Designing an antibody Fv against a TNase-like protein

The target was a TNase-like domain-containing protein from Alphaproteobacteria, possibly a single domain of it, whose residues are written here without a prefix: MAACSAERDIGPEPVTEIVWFDGDSGAINGVDFRLADVDAPETGPLKSRGGAQCENERARGFAAKKFMMDATSSASIRITQSIGADRYDREIIRIEVNGEDLAQLGVSAGHLAPWPHRGSKALKAKPDWCK

The starting binder was an antibody Fv, with heavy (H:) and light (L:) chains each numbered sequentially: VH: EVQLQESGPSLVKPSQTLSLTCSVTGDSVTSDSWSWIRKFPGNKLEYMGYIHESGNTYYHPSLKSRISITRDTSKNQYYLQLNSVTTEDTATYYCARQTLDYWGQGTSVTVSS VL: DIVLTQSPATLSVTPGDSVSLSCRASQSVNDRLHWYQQKSHESPRLLIKYASTLESGIPSRFSGSGSGTDFTLSINSVETEDFGMYFCQQKFRGPYTFGGGTKLEIK

Co-folded model of the target and the binder:
Amino acid sequence: MAACSAERDIGPEPVTEIVWFDGDSGAINGVDFRLADVDAPETGPLKSRGGAQCENERARGFAAKKFMMDATSSASIRITQSIGADRYDREIIRIEVNGEDLAQLGVSAGHLAPWPHRGSKALKAKPDWCK
Amino acid sequence: EVQLQESGPSLVKPSQTLSLTCSVTGDSVTSDSWSWIRKFPGNKLEYMGYIHESGNTYYHPSLKSRISITRDTSKNQYYLQLNSVTTEDTATYYCARQTLDYWGQGTSVTVSS
Amino acid sequence: DIVLTQSPATLSVTPGDSVSLSCRASQSVNDRLHWYQQKSHESPRLLIKYASTLESGIPSRFSGSGSGTDFTLSINSVETEDFGMYFCQQKFRGPYTFGGGTKLEIK
């Protein structure tokens, strides 16, 4: 059997289906993922568990989701890093779209914000999308 | 504690639509992701798909043309609809939280003339 | 699709025996391999997640090991309530798949 240590990711296999749940999470071929080291505004109903803190955040969340859908539509997509699973059973990954890092594209477009981590530990506070 | 319970018909005729309901207590259907799994005669399990807390869905490729998973927030329920059934859809159907840590009791469905 | 092959298909033991159940994947699933128990007339119950993590409320006589393609569920000193079906499941790549099961039965 070839080396087992490199087997902990959803890999560079062809991406045949990607579904976005919001601006930083979705599913690839039915496997839930989250983009590493960034945060997106929440799309959930205000005052619900895990929902947006204000209407502007919710609107920005849907805009971020649309950006991700558009950026990955009819594009060359590669998973370039798989860091592991989080407590929600999602693969923490980085994705390239036409050779460019998608998380960075989202940050540059104002739809995502940096939220760096070391393993499972956030290095700074979660971005506030209502300011 | 999260609890799930399936309900629906036990007998469906070929070519009809199988409709099942999962009633959820102890958690909100919009705060988590929810799955349907079935077990065929002979102990073969198949993961059919899920509805994510966002409302987006994923379906097993072999079922994609005839499956639908939806939810109703006001009733705290989610649903399976499987169109154009054949005898090969005879199985015990389970609802479960997407992490598969909580399962319903299962409901037996026979597809027969 | 990733095929999970469980062996043996049936394992007959006496209460107090210790046993190991095998699950082999057709390609690597890293540690995204989970184990379920299903007793007669019951729904499946999650035992082990991520190959080796014991689910809350599961007796410590259950343990899991392995990564990549070769996984083992171990039961130390089988008790009468342990008889039933055991399934492995991968959540590494869609579609998620289950093994064919191992029936643990009384000798």
């Amino acid at each position: 059997m070839a080396a087992c240590s490199a087997e902990r990711d959803i890999g560079p296999e062809p991406v045949t289906e990607i579904v976005w749940f919001d601006g930083d999470s979705g599913a690839i071929n039915g496997v839930d993922f989250r983009l590493a080291d960034v945060d997106a505004p929440e799309t959930g109903p205000l005052k619900s568990r895990g929902g947006a803190q204000c209407e502007n955040e919710r609107a920005r969340g849907f805009a971020a989701k649309k950006f991700m859908m558009d950026a990955t539509s009819s594009a060359s997509i590669r998973i370039t890093q798989s860091i592991g699973a989080d407590r929600y059973d999602r693969e923490i990954i980085r994705i390239e779209v036409n050779g460019e890092d998608l998380a960075q594209l989202g940050v540059s477009a104002g739809h995502l914000a940096p939220w760096p981590h070391r393993g499972s530990k956030a290095l700074k506070a979660k971005p506030d999308w209502c300011k | 504690e999260v609890q799930l319970q399936e309900s629906g018909p036990s007998l469906v005729k070929p070519s009809q639509t199988l409709s099942l309901t999962c009633s959820v207590t102890g958690d909100s259907v919009t705060s988590d992701s929810w799955s349907w799994i079935r077990k065929f005669p002979g102990n073969k399990l198949e993961y059919m798909g899920y509805i994510h807390e966002s409302g987006n869905t994923y379906y097993h490729p072999s079922l994609k043309s005839r499956i639908s998973i939806t939810r109703d927030t006001s009733k705290n329920q989610y649903y399976l609809q499987l169109n154009s059934v054949t005898t090969e859809d005879t199985a015990t159907y389970y609802c479960a939280r997407q992490t598969l840590d909580y399962w319903g009791q299962g409901t037996s469905v026979t597809v027969s003339s | 699709d990733i095929v999970l092959t469980q062996s043996p298909a049936t394992l007959s033991v006496t209460p107090g025996d210790s046993v190991s159940l095998s699950c082999r994947a057709s390609q690597s699933v890293n540690d995204r391999l989970h184990w379920y128990q299903q007793k007669s007339h019951e729904s499946p119950r999650l035992l082990i997640k991520y190959a080796s993590t014991l689910e809350s409320g599961i007796p410590s006589r259950f343990s899991g090991s392995g990564s990549g393609t070769d996984f083992t569920l171990s039961i130390n000193s089988v008790e009468t309530e342990d008889f039933g079906m055991y399934f492995c499941q991968q959540k590494f790549r869609g579609p998620y798949t289950f093994g064919g099961g191992t029936k643990l039965e009384i000798k």

All structures and outcomes below were computed predictions, and none was checked by experiment.

Step 1 paired H:S31T in CDR-H1 with L:Y50F in CDR-L2, and the result was a predicted regression from the incumbent, at this point the starting design. The first mutation added a methyl group to a small polar side chain, and the second removed the hydroxyl from an aromatic ring. Neither the starting design nor the variant could be placed on the target with confidence, so there were no reliable contacts to explain the difference.

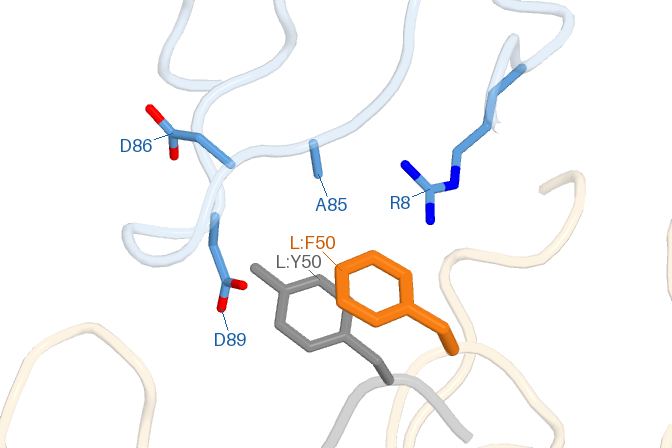
L:Y50F is shown with target residues R8, A85, D86 and D89, with the old side chain in gray, the new one in orange and the target's residues in blue. Dashes in these pictures mark polar contacts in a single prediction; the text follows the consensus of the predictions, so the two can differ.

Step 2 combined H:S54D in CDR-H2 with L:N30H in CDR-L1, and predicted binding came out worse than the incumbent's. Aspartate brought a negative charge to one loop, while histidine replaced an amide with a larger ring in the other. The binder's position remained uncertain, and the loss could not be assigned to either mutation.

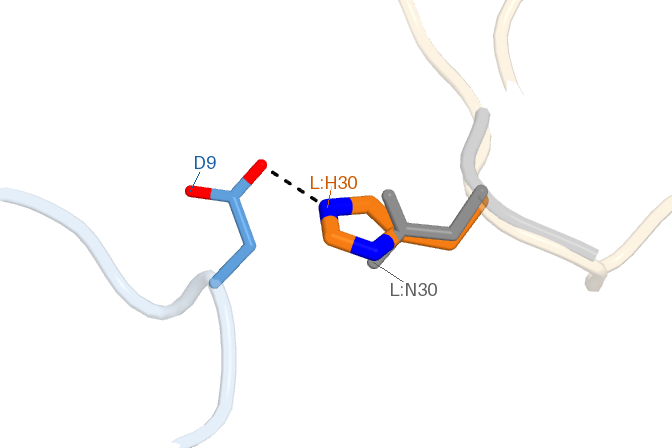
L:N30H is shown with target residue D9, the old binder laid onto the new pose.

In step 3, L:R32E in CDR-L1 together with L:F92R in CDR-L3 was predicted to be harmful for binding. The pair reversed one charge and exchanged a hydrophobic ring for a long, positive side chain. These were drastic chemical changes, but without a dependable model of the complex, their effect on particular target residues was unknown.

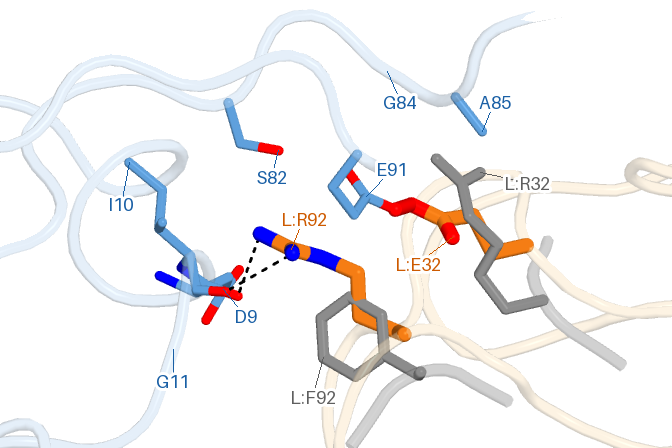
L:R32E and L:F92R are shown with target residues including D9, I10, G84 and E91.

Introduced at the same positions in step 4, L:R32K and L:F92Y were a predicted setback for binding. Lysine kept the positive charge and tyrosine kept the ring, so even conservative replacements fared worse than the original pair. Once more, no trustworthy pose emerged to show why.

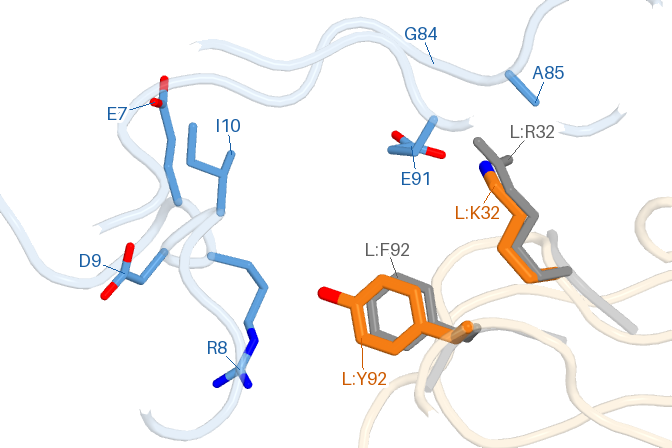
L:R32K and L:F92Y are shown with target residues including R8, D9, G84 and E91.

When the binder took on L:D31T in step 5, its engagement with the target was predicted to be impaired. This CDR-L1 mutation replaced a negative side chain with a neutral, branched one. Because it came alone, the loss belonged to it, although the unresolved docking left the cause open.

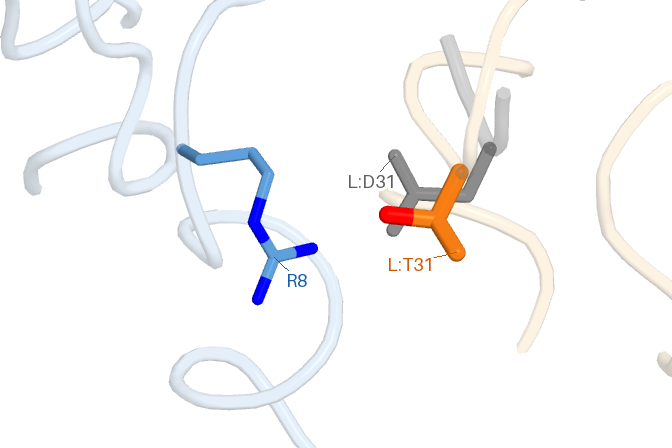
L:D31T is shown with target residue R8.

After H:S31R and H:S54G in step 6, the binder showed a loss in predicted affinity relative to the incumbent. Arginine added length and positive charge to CDR-H1, and glycine removed a side chain from CDR-H2, allowing the backbone more freedom. The binder still had no settled place on the target, so contacts offered no explanation, and the starting design remained the incumbent.

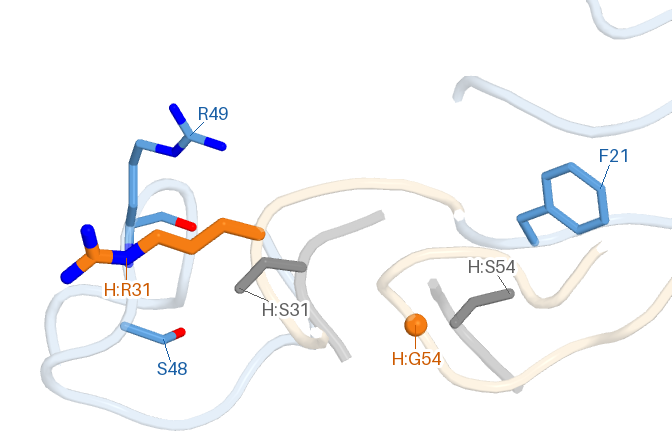
H:S31R and H:S54G are shown with target residues F21, S48 and R49.

Step 7 made the single mutation H:N56E in CDR-H2, and the result was a large predicted improvement on the incumbent. With asparagine there, the pose had been uncertain. With glutamate, a defined complex appeared, in which H:E56 packed against the target's strand residues V19 and F21 and formed a salt bridge with K65 on a helix.

Glutamate is one methylene longer than asparagine and carries a negative charge. Its carbon stem can lie against hydrophobic side chains while its tip reaches a lysine. This double fit probably anchored the loop and helped settle the whole Fv into one orientation. H:N56E was carried forward.

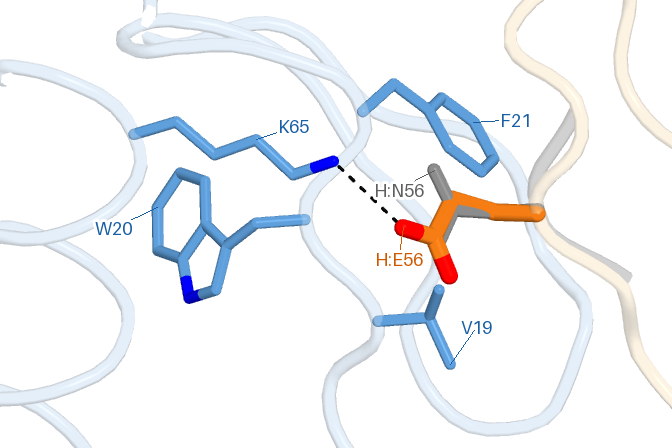
H:N56E is shown with target residues V19, W20, F21 and K65.

Step 8 set L:R32S and L:G94T against the new incumbent, and predicted binding was far worse. In the incumbent, L:R32 lay against G84 and made a salt bridge with E91, both on target strands, while L:G94 in CDR-L3 only brushed N29 and V31. With the two mutations, the defined pose was lost.

Serine has neither the reach nor the charge to pair with E91 as arginine did. Threonine, meanwhile, put a branched side chain where there had been none, and could have crowded the target or strained the loop. Either might have caused the loss, and both were discarded.

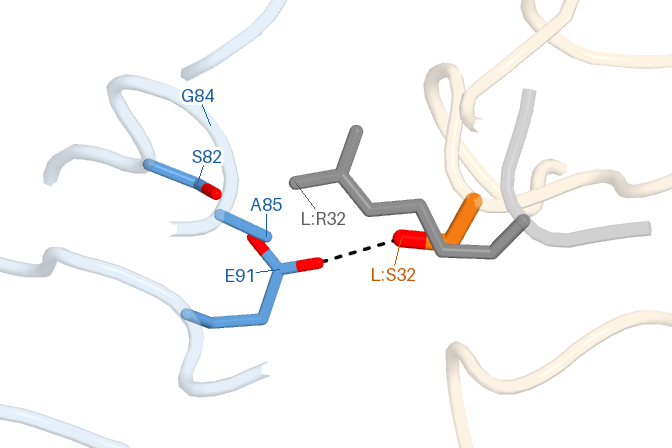
L:R32S is shown with target residues S82, G84, A85 and E91.

In step 9, H:S54Y was predicted to be harmful for binding. The serine had made only glancing contact with F21, whereas the tyrosine packed against F21 and D22. The contacts therefore did not explain the result, and a broader contact was no guarantee of a better design. Aspartate and glycine at this position had also been part of losing variants, though each came with a second mutation. H:S54 stayed.

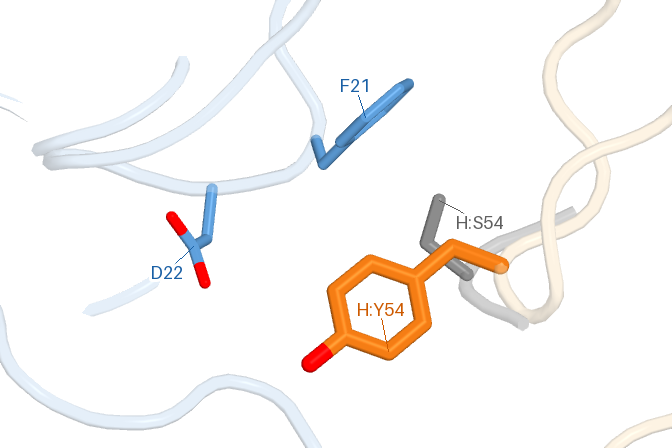
H:S54Y is shown with target residues F21 and D22.

Introduced together in step 10, H:T57S and L:G94A were a large predicted setback for binding. Beforehand, H:T57 in CDR-H2 had just grazed V19, and L:G94 had lightly touched N29 and V31. Afterwards, the binder could no longer be placed reliably.

Such faint contacts hardly accounted for so large a loss. Both variants that replaced L:G94 had lost the pose, which suggested that CDR-L3 needed the tiny size or backbone freedom of glycine. Neither variant isolated that position, however, and removing the methyl group of H:T57 might also have mattered. The incumbent was unchanged.

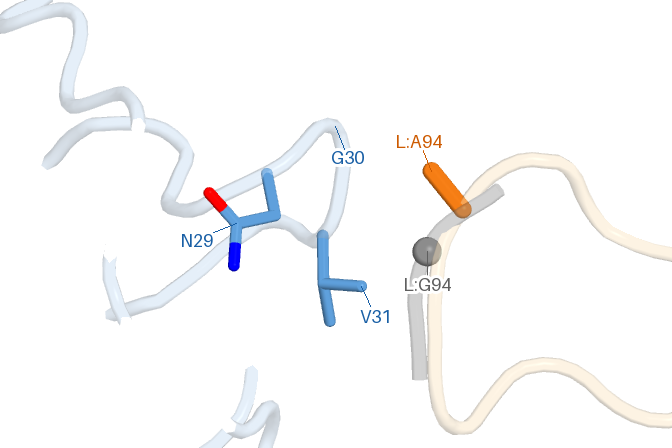
L:G94A is shown with target residues N29, G30 and V31.

When the binder took on H:Y58W in step 11, its engagement with the target was predicted to be enhanced. The CDR-H2 tyrosine had packed against the target's loop residues N29 and G30, and tryptophan kept the same partners. Since glycine has no side chain, it leaves backbone exposed for a flat ring to rest on, and the broader indole plausibly covered that surface better. H:Y58W joined H:N56E in the incumbent.

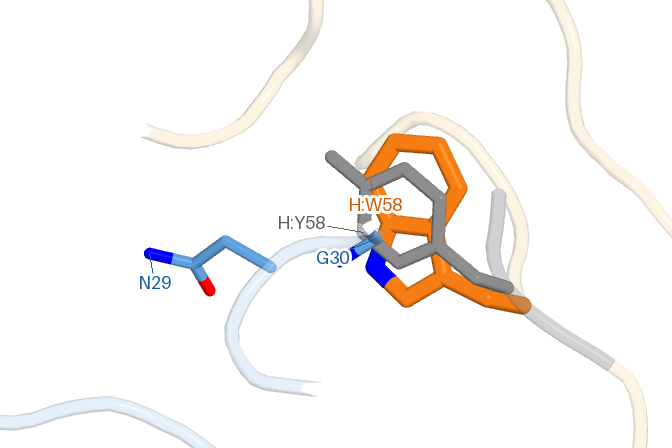
H:Y58W is shown with target residues N29 and G30.

After H:S31R and H:Y50F in step 12, the binder showed a gain in predicted affinity over the incumbent. H:S31 had made no consistent contact with the target, and the arginine now sat near R49, a loop residue of the same charge, which would normally be unfavorable. In CDR-H2, H:Y50 had packed against F21 and G30 and formed a hydrogen bond with D32. Phenylalanine kept the packing and gave up the hydrogen bond.

Neither change looked like a gain from its contacts alone, and this step could not separate them. Both mutations were carried forward.

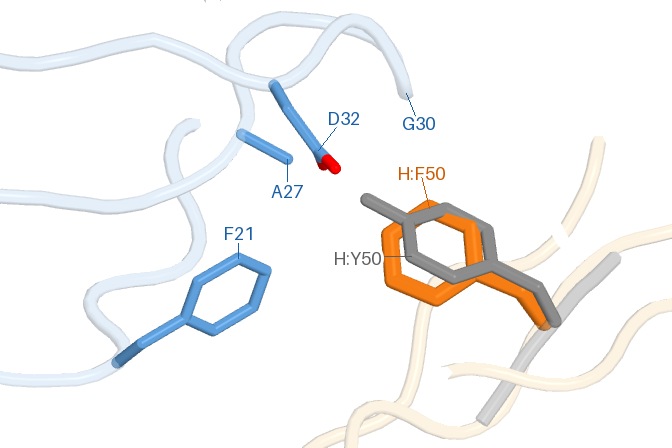
H:Y50F is shown with target residues F21, A27, G30 and D32.

Step 13 made the reversion H:R31S, and the result was essentially no predicted change from the incumbent. Serine barely reached R49, and removing the nearby positive charge brought no evident benefit, perhaps because two flexible arginines can keep their distance. The incumbent retained H:R31.

This variant differed from the design of step 11 only by H:Y50F, so it pointed to that mutation as the source of the gain in step 12. A possible reason was that burying a hydroxyl beside F21 and G30 cost more in lost hydration than the hydrogen bond to D32 repaid.

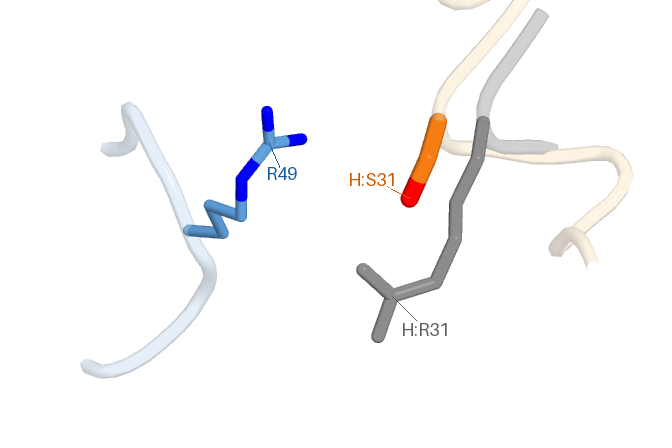
H:R31S is shown with target residue R49.

Step 14 combined L:R93I and L:Y96L, both in CDR-L3, and predicted binding came out better than the incumbent's. L:R93 had formed a salt bridge with E13, whereas isoleucine made only light contact with V31. L:Y96 had packed against V31, whereas the smaller leucine just brushed G30 and V31. The neighboring L:K91 also changed partners, giving up a salt bridge with D89 and coming to rest against V31.

The mutated residues' own contacts did not explain the gain. One reading was that smaller, nonpolar side chains let the loop settle differently around V31, which outweighed the lost salt bridges. Neither mutation could be credited alone, and both were kept.

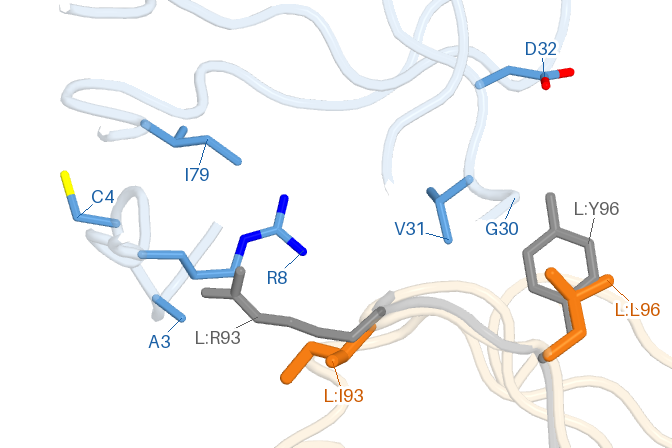
L:R93I and L:Y96L are shown with target residues including R8, G30, V31 and D32.

The design from step 14 was the best overall, with a confidently modelled interface and far better predicted binding than the start. It carried H:S31R, H:Y50F, H:N56E, H:Y58W, L:R93I and L:Y96L.

Its sequence was: VH: EVQLQESGPSLVKPSQTLSLTCSVTGDSVTRDSWSWIRKFPGNKLEYMGFIHESGETWYHPSLKSRISITRDTSKNQYYLQLNSVTTEDTATYYCARQTLDYWGQGTSVTVSS VL: DIVLTQSPATLSVTPGDSVSLSCRASQSVNDRLHWYQQKSHESPRLLIKYASTLESGIPSRFSGSGSGTDFTLSINSVETEDFGMYFCQQKFIGPLTFGGGTKLEIK

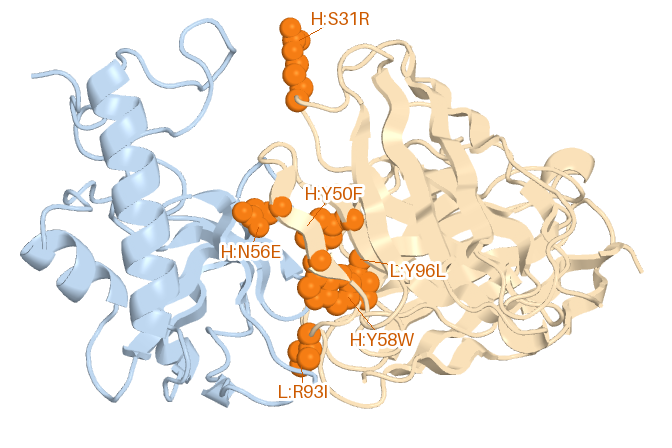
The whole final complex is shown with the target in pale blue, the binder in pale orange and the side chains that differ from the start as orange spheres.

The predictions favored a binder whose CDR-H2 covered the target's V19, F21, N29 and G30. The clearest preference was for a long acidic side chain at H:56, lying across V19 and F21 and reaching K65. Around it, they favored a ring without a hydroxyl at H:50, against F21 and G30, and a broad tryptophan at H:58, against V19, N29 and G30. H:H52 added packing on F21.

The target's acidic residues were met by positive or hydrogen-bonding side chains. In the final model, L:R32 paired with E91, L:K91 paired with D32 while resting on V31, H:Q98 hydrogen-bonded to D32, and L:Y50 hydrogen-bonded to D89 while packing on it and A85. L:F92 lay against E91 and made a backbone hydrogen bond with R8. These roles came from the modelled contacts, since none of these residues was mutated alone. Aliphatic side chains at L:93 and L:96 were favored as a pair, and H:31 accepted serine or arginine about equally.

The predictions disfavored a bulky tyrosine at H:54 and, in the starting design, threonine in place of L:D31. They also argued for leaving L:R32, L:G94 and H:T57 alone, although that evidence came only from paired mutations.